# Mutating an antibody Fv against a bacterial 2Fe-2S domain

The target was a bacterial 2Fe-2S iron-sulfur cluster binding domain-containing protein.

Target sequence: MSTLRFKPSGKVLDVPKGTLLIDAIRSAGLPIASACGDELVCAKCGVRVLEGRVTRESPVERDTKRRNRVPPELRLACALRVHNDLIISADYWGSDS

Starting Fv, numbered sequentially along each chain: VH: QVQLKESGPGLVAPSQSLSITCTVSGFSSILYFDNWVRQPPGKGLEWLGMIKYDGDTYYNSALKSRLSISKDNSKSQVFLKMNSLHTDDTARYYCARLDSEGEMYWGQGTTLTVSS VL: DIQMTQSPASLSASVGETVTITCRASGNIDDDFAWYQQKQGKSPQLLVYYADNLADGVPSRFSGSGSGTQYSLKINSLQPEDFGSYYCQHYDDTPWTFGGGTKLEIK

Computed backbone of the complex, before any changes:
């Protein structure tokens, strides 16, 4: 199990290691900009990894971010799996509270 | 489970063309690069080229003039075509899929023999 | 194009020994670097990705290290099933390339 902490909400969720990050976010009930079917997931699922270790961007993730003009500091929640405890934020989680 | 399987002609005469099909199953993401790699008998691995999920293709510089990679997403298939075959093209041909996390999934490979 | 120089080309070792295989990239590949194992008659299998991450199911006696242009695969306490060929590969900018391979023979 790995512990996810979401900011600014303060929600905490434990998930099995290897869980896809976008699925974990949905399980926490947080809005993820997932008007994304397969075509749009990569443009709008950007998150910030504030703390914790994640895999480096694969060539696939880097190519997707470049094509969709995703800011380089964001990671795609559809491209990451949870292997360690993480603290995660997204610009669209805090701006509405 | 992700599975890749190559299917090809087995034996082809010199100067003719090779066509190999890779069929992929058990993969749910649209984000991947599909690669072709070959291995001559008793020799090392040689990257031939790739097709990205959006259809863009890239090739080994030395072989580019003879190679074509394409795909049919509706059938989950990737195709390798190589023209003007030589006996030196005798090898085991693999397809391999790179996923969004950097994992590489390999097929079993299919043997091509180029012989007169 | 980035070339991968792998050494040694062949290596003989006894069960229980520790061996190291090295690979040098002709330019920086940003740790987009993998090690593969290929047993006789089988497909290559991923051992290490991102230079130092073990693939699922790979024994902990394997470890990858390195950065930039210099990379190593270390096998501690060599076992009979480790016999086979090993290849490095970069997957940074295309074209992607493999090292020439290392044939590991168990004495």

All structures and binding effects below were predicted by a model, and experiments might show something different.

## Design 1: heavy Y32K and Y53F

Heavy Y32K with heavy Y53F left predicted binding about the same. Heavy position 32 only grazed target V60, whether tyrosine or lysine. Heavy F53 lost the tyrosine's hydrogen bond to target T64 but rested against V60 and T64, suggesting that the hydroxyl was dispensable. The starting Fv remained the parent sequence.

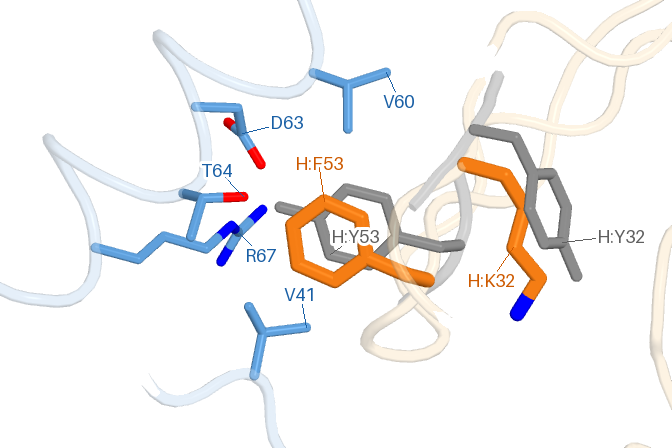
Heavy Y53F and Y32K near target V60, D63 and T64, with old side chains gray, new ones orange and target residues blue. Only one of the repeated predictions is pictured each time, with dashes for its possible hydrogen bonds; the text goes by what most predictions agree on, which may be fewer bonds.

## Design 2: heavy K52Y and L98Y

With heavy K52Y and L98Y, the Fv was predicted to bind worse, and both were dropped. Heavy K52 had formed a salt bridge with target D63, while heavy L98 had covered target P59 and V60. The mutant could not be placed reliably, so the lost charge pair and crowding by a larger ring are only possible explanations.

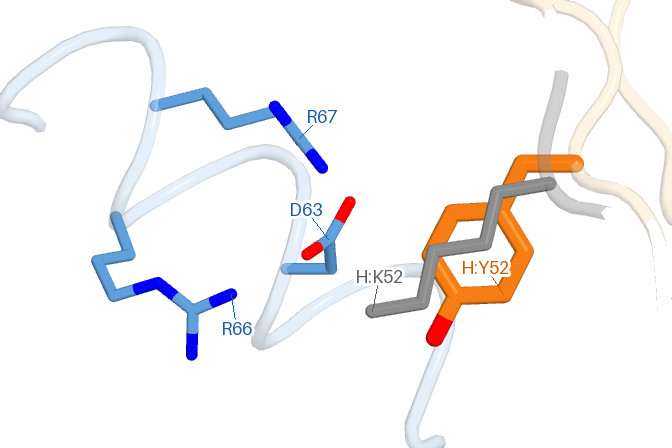
Heavy K52Y, laid onto the parent pose, beside target D63, R66 and R67.

## Design 3: heavy L98G

Heavy L98G alone weakened the modelled interaction and was discarded. No dependable pose emerged, but glycine has no side chain to replace the leucine against target P59 and V60. That hydrophobic contact probably helped seat the antibody.

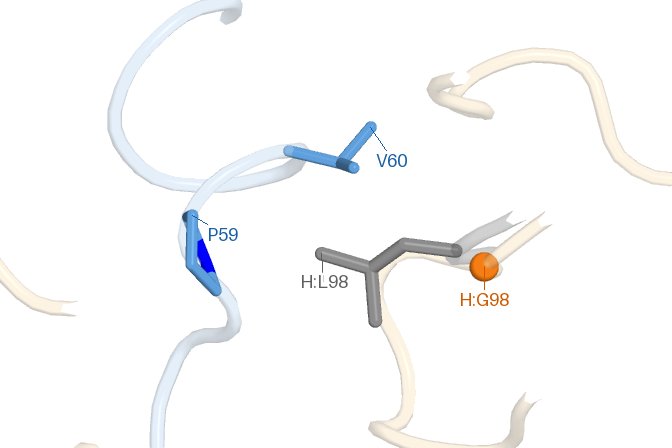
Heavy L98G, superimposed on the parent pose, with target P59 and V60.

## Design 4: light D32Y and W96H

The modelled interaction got stronger with light D32Y and W96H. Light D32 had offered a salt bridge to target R62. The tyrosine instead lay across target S58, P59 and R62 and hydrogen-bonded to the E57 backbone. Light H96 gave up the tryptophan's contact with target P59, while light D30 gained a salt bridge and a backbone hydrogen bond with target R56.

The tyrosine's broader coverage is a plausible cause, although neither mutation was tested alone. Both entered the parent sequence.

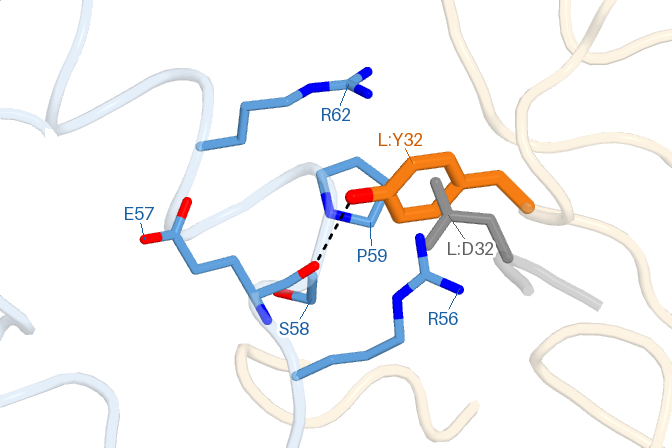
Light D32Y alongside target R56, E57, S58, P59 and R62.

## Design 5: heavy I30P and light Y32D

Combining heavy I30P with the reversion light Y32D made little difference to predicted binding. The proline lost the isoleucine's contact with target G37, and light D32 traded the ring's contacts for its former salt bridge to target R62. Either the proline offset a loss, or the tyrosine mattered less here than its contacts implied. The parent sequence was unchanged.

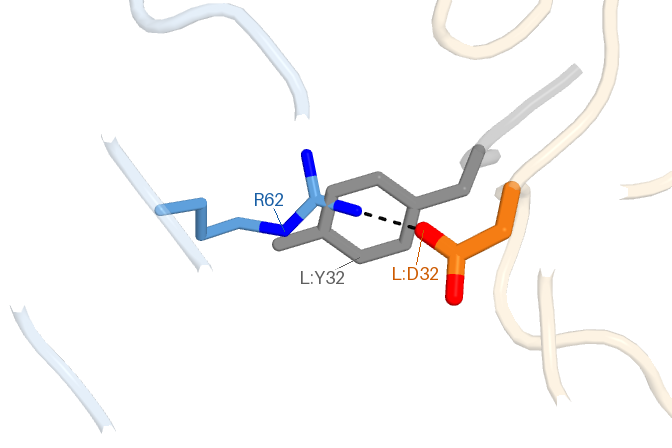
Light Y32D near target R62, with the old binder laid onto the new pose.

## Design 6: heavy F33L and light Y50L

The design carrying heavy F33L and light Y50L was predicted to bind far worse and was rejected. Heavy F33 had sat against target P59, V60 and D63, and light Y50 had hydrogen-bonded to the target backbone from R56 to S58. Leucine supplies neither a flat ring nor a hydroxyl. At least one of these aromatics probably mattered, but the mutant gave no trustworthy pose to inspect.

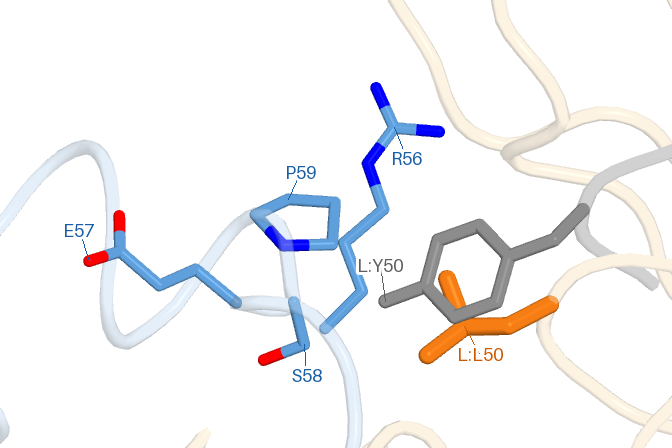
Light Y50L with the target stretch from R56 to P59.

## Design 7: heavy D99M

Heavy D99M made the modelled interaction weaker, so the aspartate stayed. Both side chains only skimmed target S58 and V60, leaving direct contacts unable to explain the result. Elsewhere, heavy S28 lost a hydrogen bond to target R81, and heavy L31 shifted from target C78 and A79 to T64. The aspartate may have helped shape the heavy-chain loops.

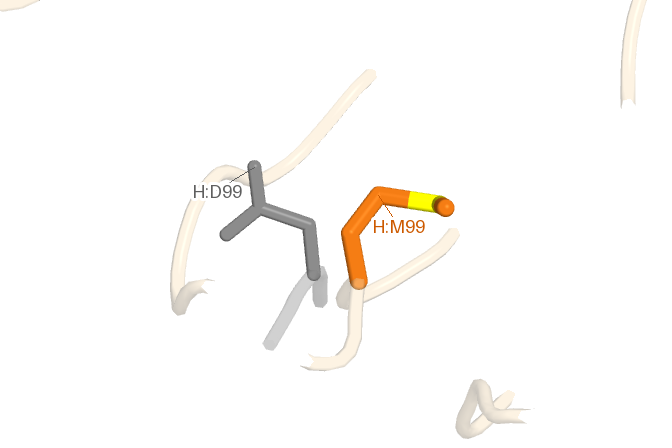
Heavy D99M, with no target residue near enough to draw.

## Design 8: heavy S100V

With heavy S100V, the Fv was predicted to bind better. Valine preserved the backbone hydrogen bond to target S58 and the contact with A79. It gave up serine's hydrogen bond to the A79 backbone but also reached target V60 and E61. Next door, heavy E101 gained a salt bridge to target R81.

As the sole mutation, valine earned the credit and joined the parent sequence. A compact, branched hydrophobe apparently suited the space between target V60 and A79 better than a hydroxyl did.

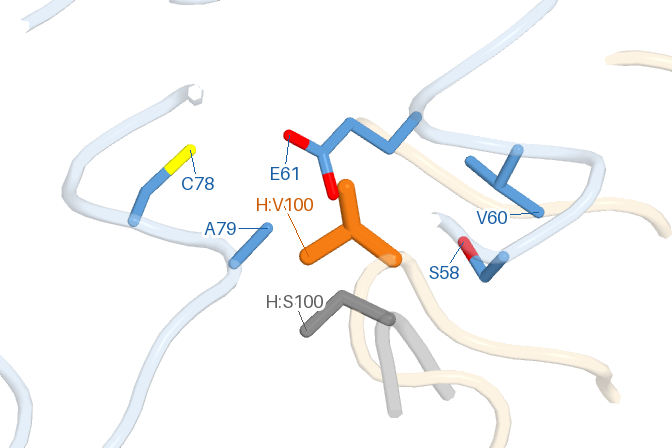
Heavy S100V among target S58, V60, E61, C78 and A79.

## Design 9: light P95S and H96W

Light P95S, paired with the reversion light H96W, strengthened the modelled interaction. Neither position touched the target consistently before or after, so the effect was probably indirect, perhaps through the shape of light CDR3. Light Y32 gained a hydrogen bond to target R62, and light D93 formed a salt bridge with target R66, though it also approached the like-charged D63. Both mutations were kept.

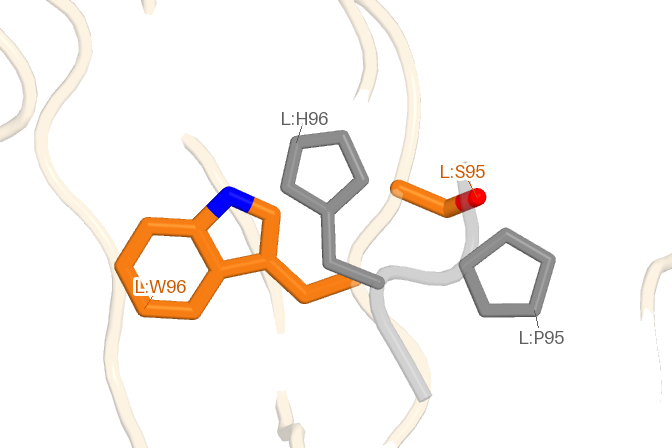
Light P95S and H96W, with no target residue within drawing range.

## Design 10: heavy D54Y and V100Y

Predicted binding got worse with heavy D54Y and V100Y, and neither was retained. Heavy Y54 touched target E39 and R67 but could not reproduce the aspartate's salt bridge to R67. Heavy Y100 kept the backbone hydrogen bond to target S58 while exchanging contact with E61 for C78. Heavy Y53 also lost its hydrogen bond to target T64. The missing charge, the extra bulk or both could have been responsible.

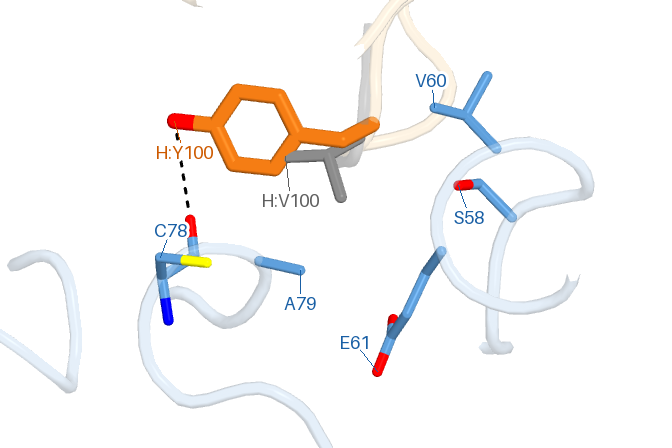
Heavy V100Y beside target S58, V60, E61, C78 and A79.

## Design 11: heavy F33N and L98F

After heavy F33N and L98F, the modelled interaction became far weaker, and the pair was discarded. Both original residues had covered target P59 and V60. Asparagine likely removed hydrophobic surface there, and phenylalanine may have fitted poorly in the leucine's place, though the mutant's pose was too uncertain to confirm either idea.

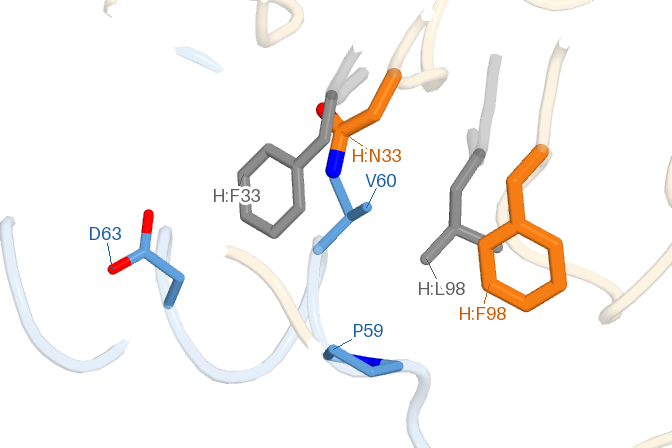
Heavy F33N and L98F around target P59, V60 and D63.

## Design 12: heavy V100S and light Y32D

The double reversion heavy V100S and light Y32D was predicted to bind far worse, so the parent sequence stood. Serine recovered its hydrogen bond to the target A79 backbone but lost contact with E61, and heavy E101 lost its salt bridge to target R81. Light D32 paired with target R62 but no longer bonded to the E57 backbone.

This agreed with the benefit of valine in design 8. The tyrosine's share remained unclear, since its removal had been tolerated in design 5.

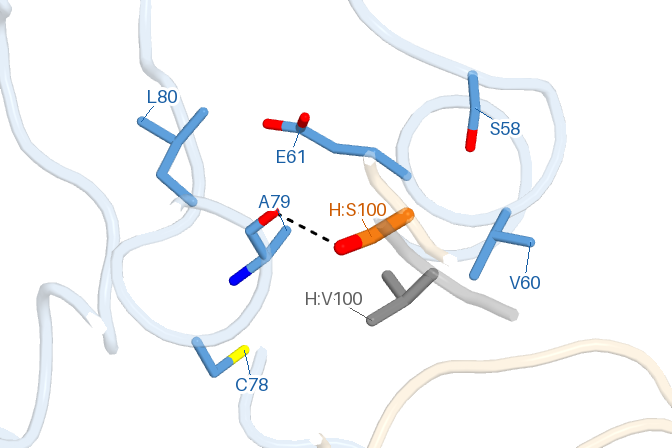
Heavy V100S with target S58, V60, E61 and C78 to L80.

## Design 13: heavy Y53H

Heavy Y53H left the modelled interaction essentially unchanged and was not adopted. Histidine only brushed target D63 and T64, whereas tyrosine had leaned on T64 and hydrogen-bonded to it. As in design 1, that bond seemed to contribute little.

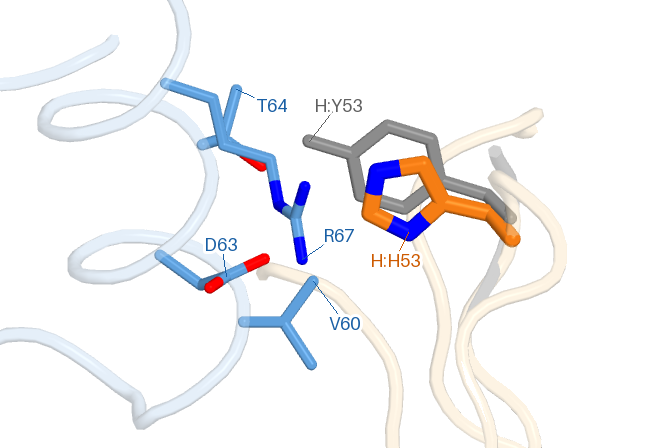
Heavy Y53H near target V60, D63, T64 and R67.

## Design 14: heavy Y32F and light Y50F

Predicted binding held about level with heavy Y32F and light Y50F. Heavy position 32 stayed at the fringe of target V60. Light F50 lost the hydrogen bonds to the target backbone but lay along R56, E57 and S58, suggesting that the ring mattered more than the hydroxyl. The parent sequence kept both tyrosines.

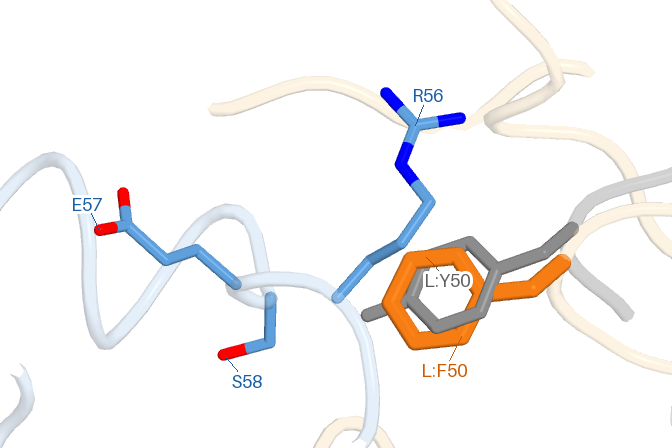
Light Y50F next to target R56, E57 and S58.

## Design 15: heavy E101V and light D92F

Heavy E101V with light D92F produced a stronger modelled interaction, and both were kept. Heavy V101 still touched target A79, while heavy E103 took over the salt bridge to target R81. Light position 92 remained marginal, grazing target R62 instead of P59. Light D93 lost both its unfavorable proximity to target D63 and its salt bridge to R66. The handover at R81 may have made the glutamate expendable, but the gain could not be assigned to either mutation.

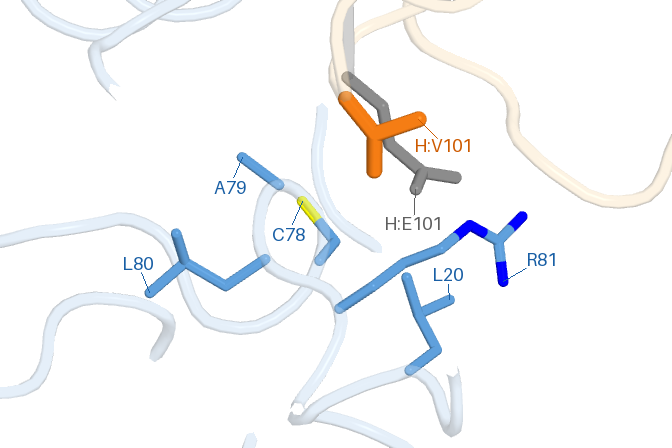
Heavy E101V near target L20, A79 and R81.

## The resulting antibody

Design 15 was the best overall and was predicted to bind far better than the starting Fv. It carried heavy S100V and E101V plus light D32Y, D92F and P95S, with light W96 restored.

Final sequence: VH: QVQLKESGPGLVAPSQSLSITCTVSGFSSILYFDNWVRQPPGKGLEWLGMIKYDGDTYYNSALKSRLSISKDNSKSQVFLKMNSLHTDDTARYYCARLDVVGEMYWGQGTTLTVSS VL: DIQMTQSPASLSASVGETVTITCRASGNIDDYFAWYQQKQGKSPQLLVYYADNLADGVPSRFSGSGSGTQYSLKINSLQPEDFGSYYCQHYFDTSWTFGGGTKLEIK

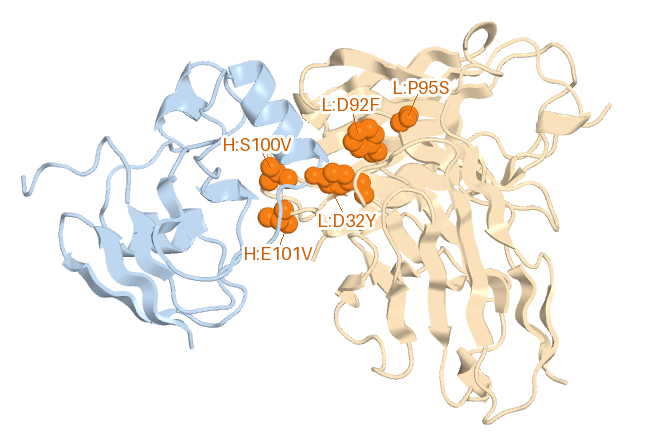
The whole final complex, with the target pale blue, the binder pale orange and side chains that differ from the start as orange spheres.

## What this target wants from a binder

The predictions favored hydrophobic cover over target P59 and V60, supplied by heavy F33 and L98 and light Y91. Beside it, they preferred a compact nonpolar residue at heavy 100, where valine reached target A79 while its backbone bonded to S58. Along target R56 to R62, they favored an aromatic ring at light 50 and, less certainly, tyrosine at light 32.

Around that center, the best model had complementary charges: heavy K52 for target D63, heavy D54 for target R67, heavy E103 for target R81, and light D30 for target R56 and R62. Heavy 32 and 53 tolerated the replacements tried.

The predictions argued directly against glycine at heavy 98 and methionine at heavy 99. On the evidence of paired mutations only, they also discouraged removing the rings at heavy 33 or light 50, placing large aromatics at heavy 98 or 100, and replacing the charges at heavy 52 or 54 with tyrosine.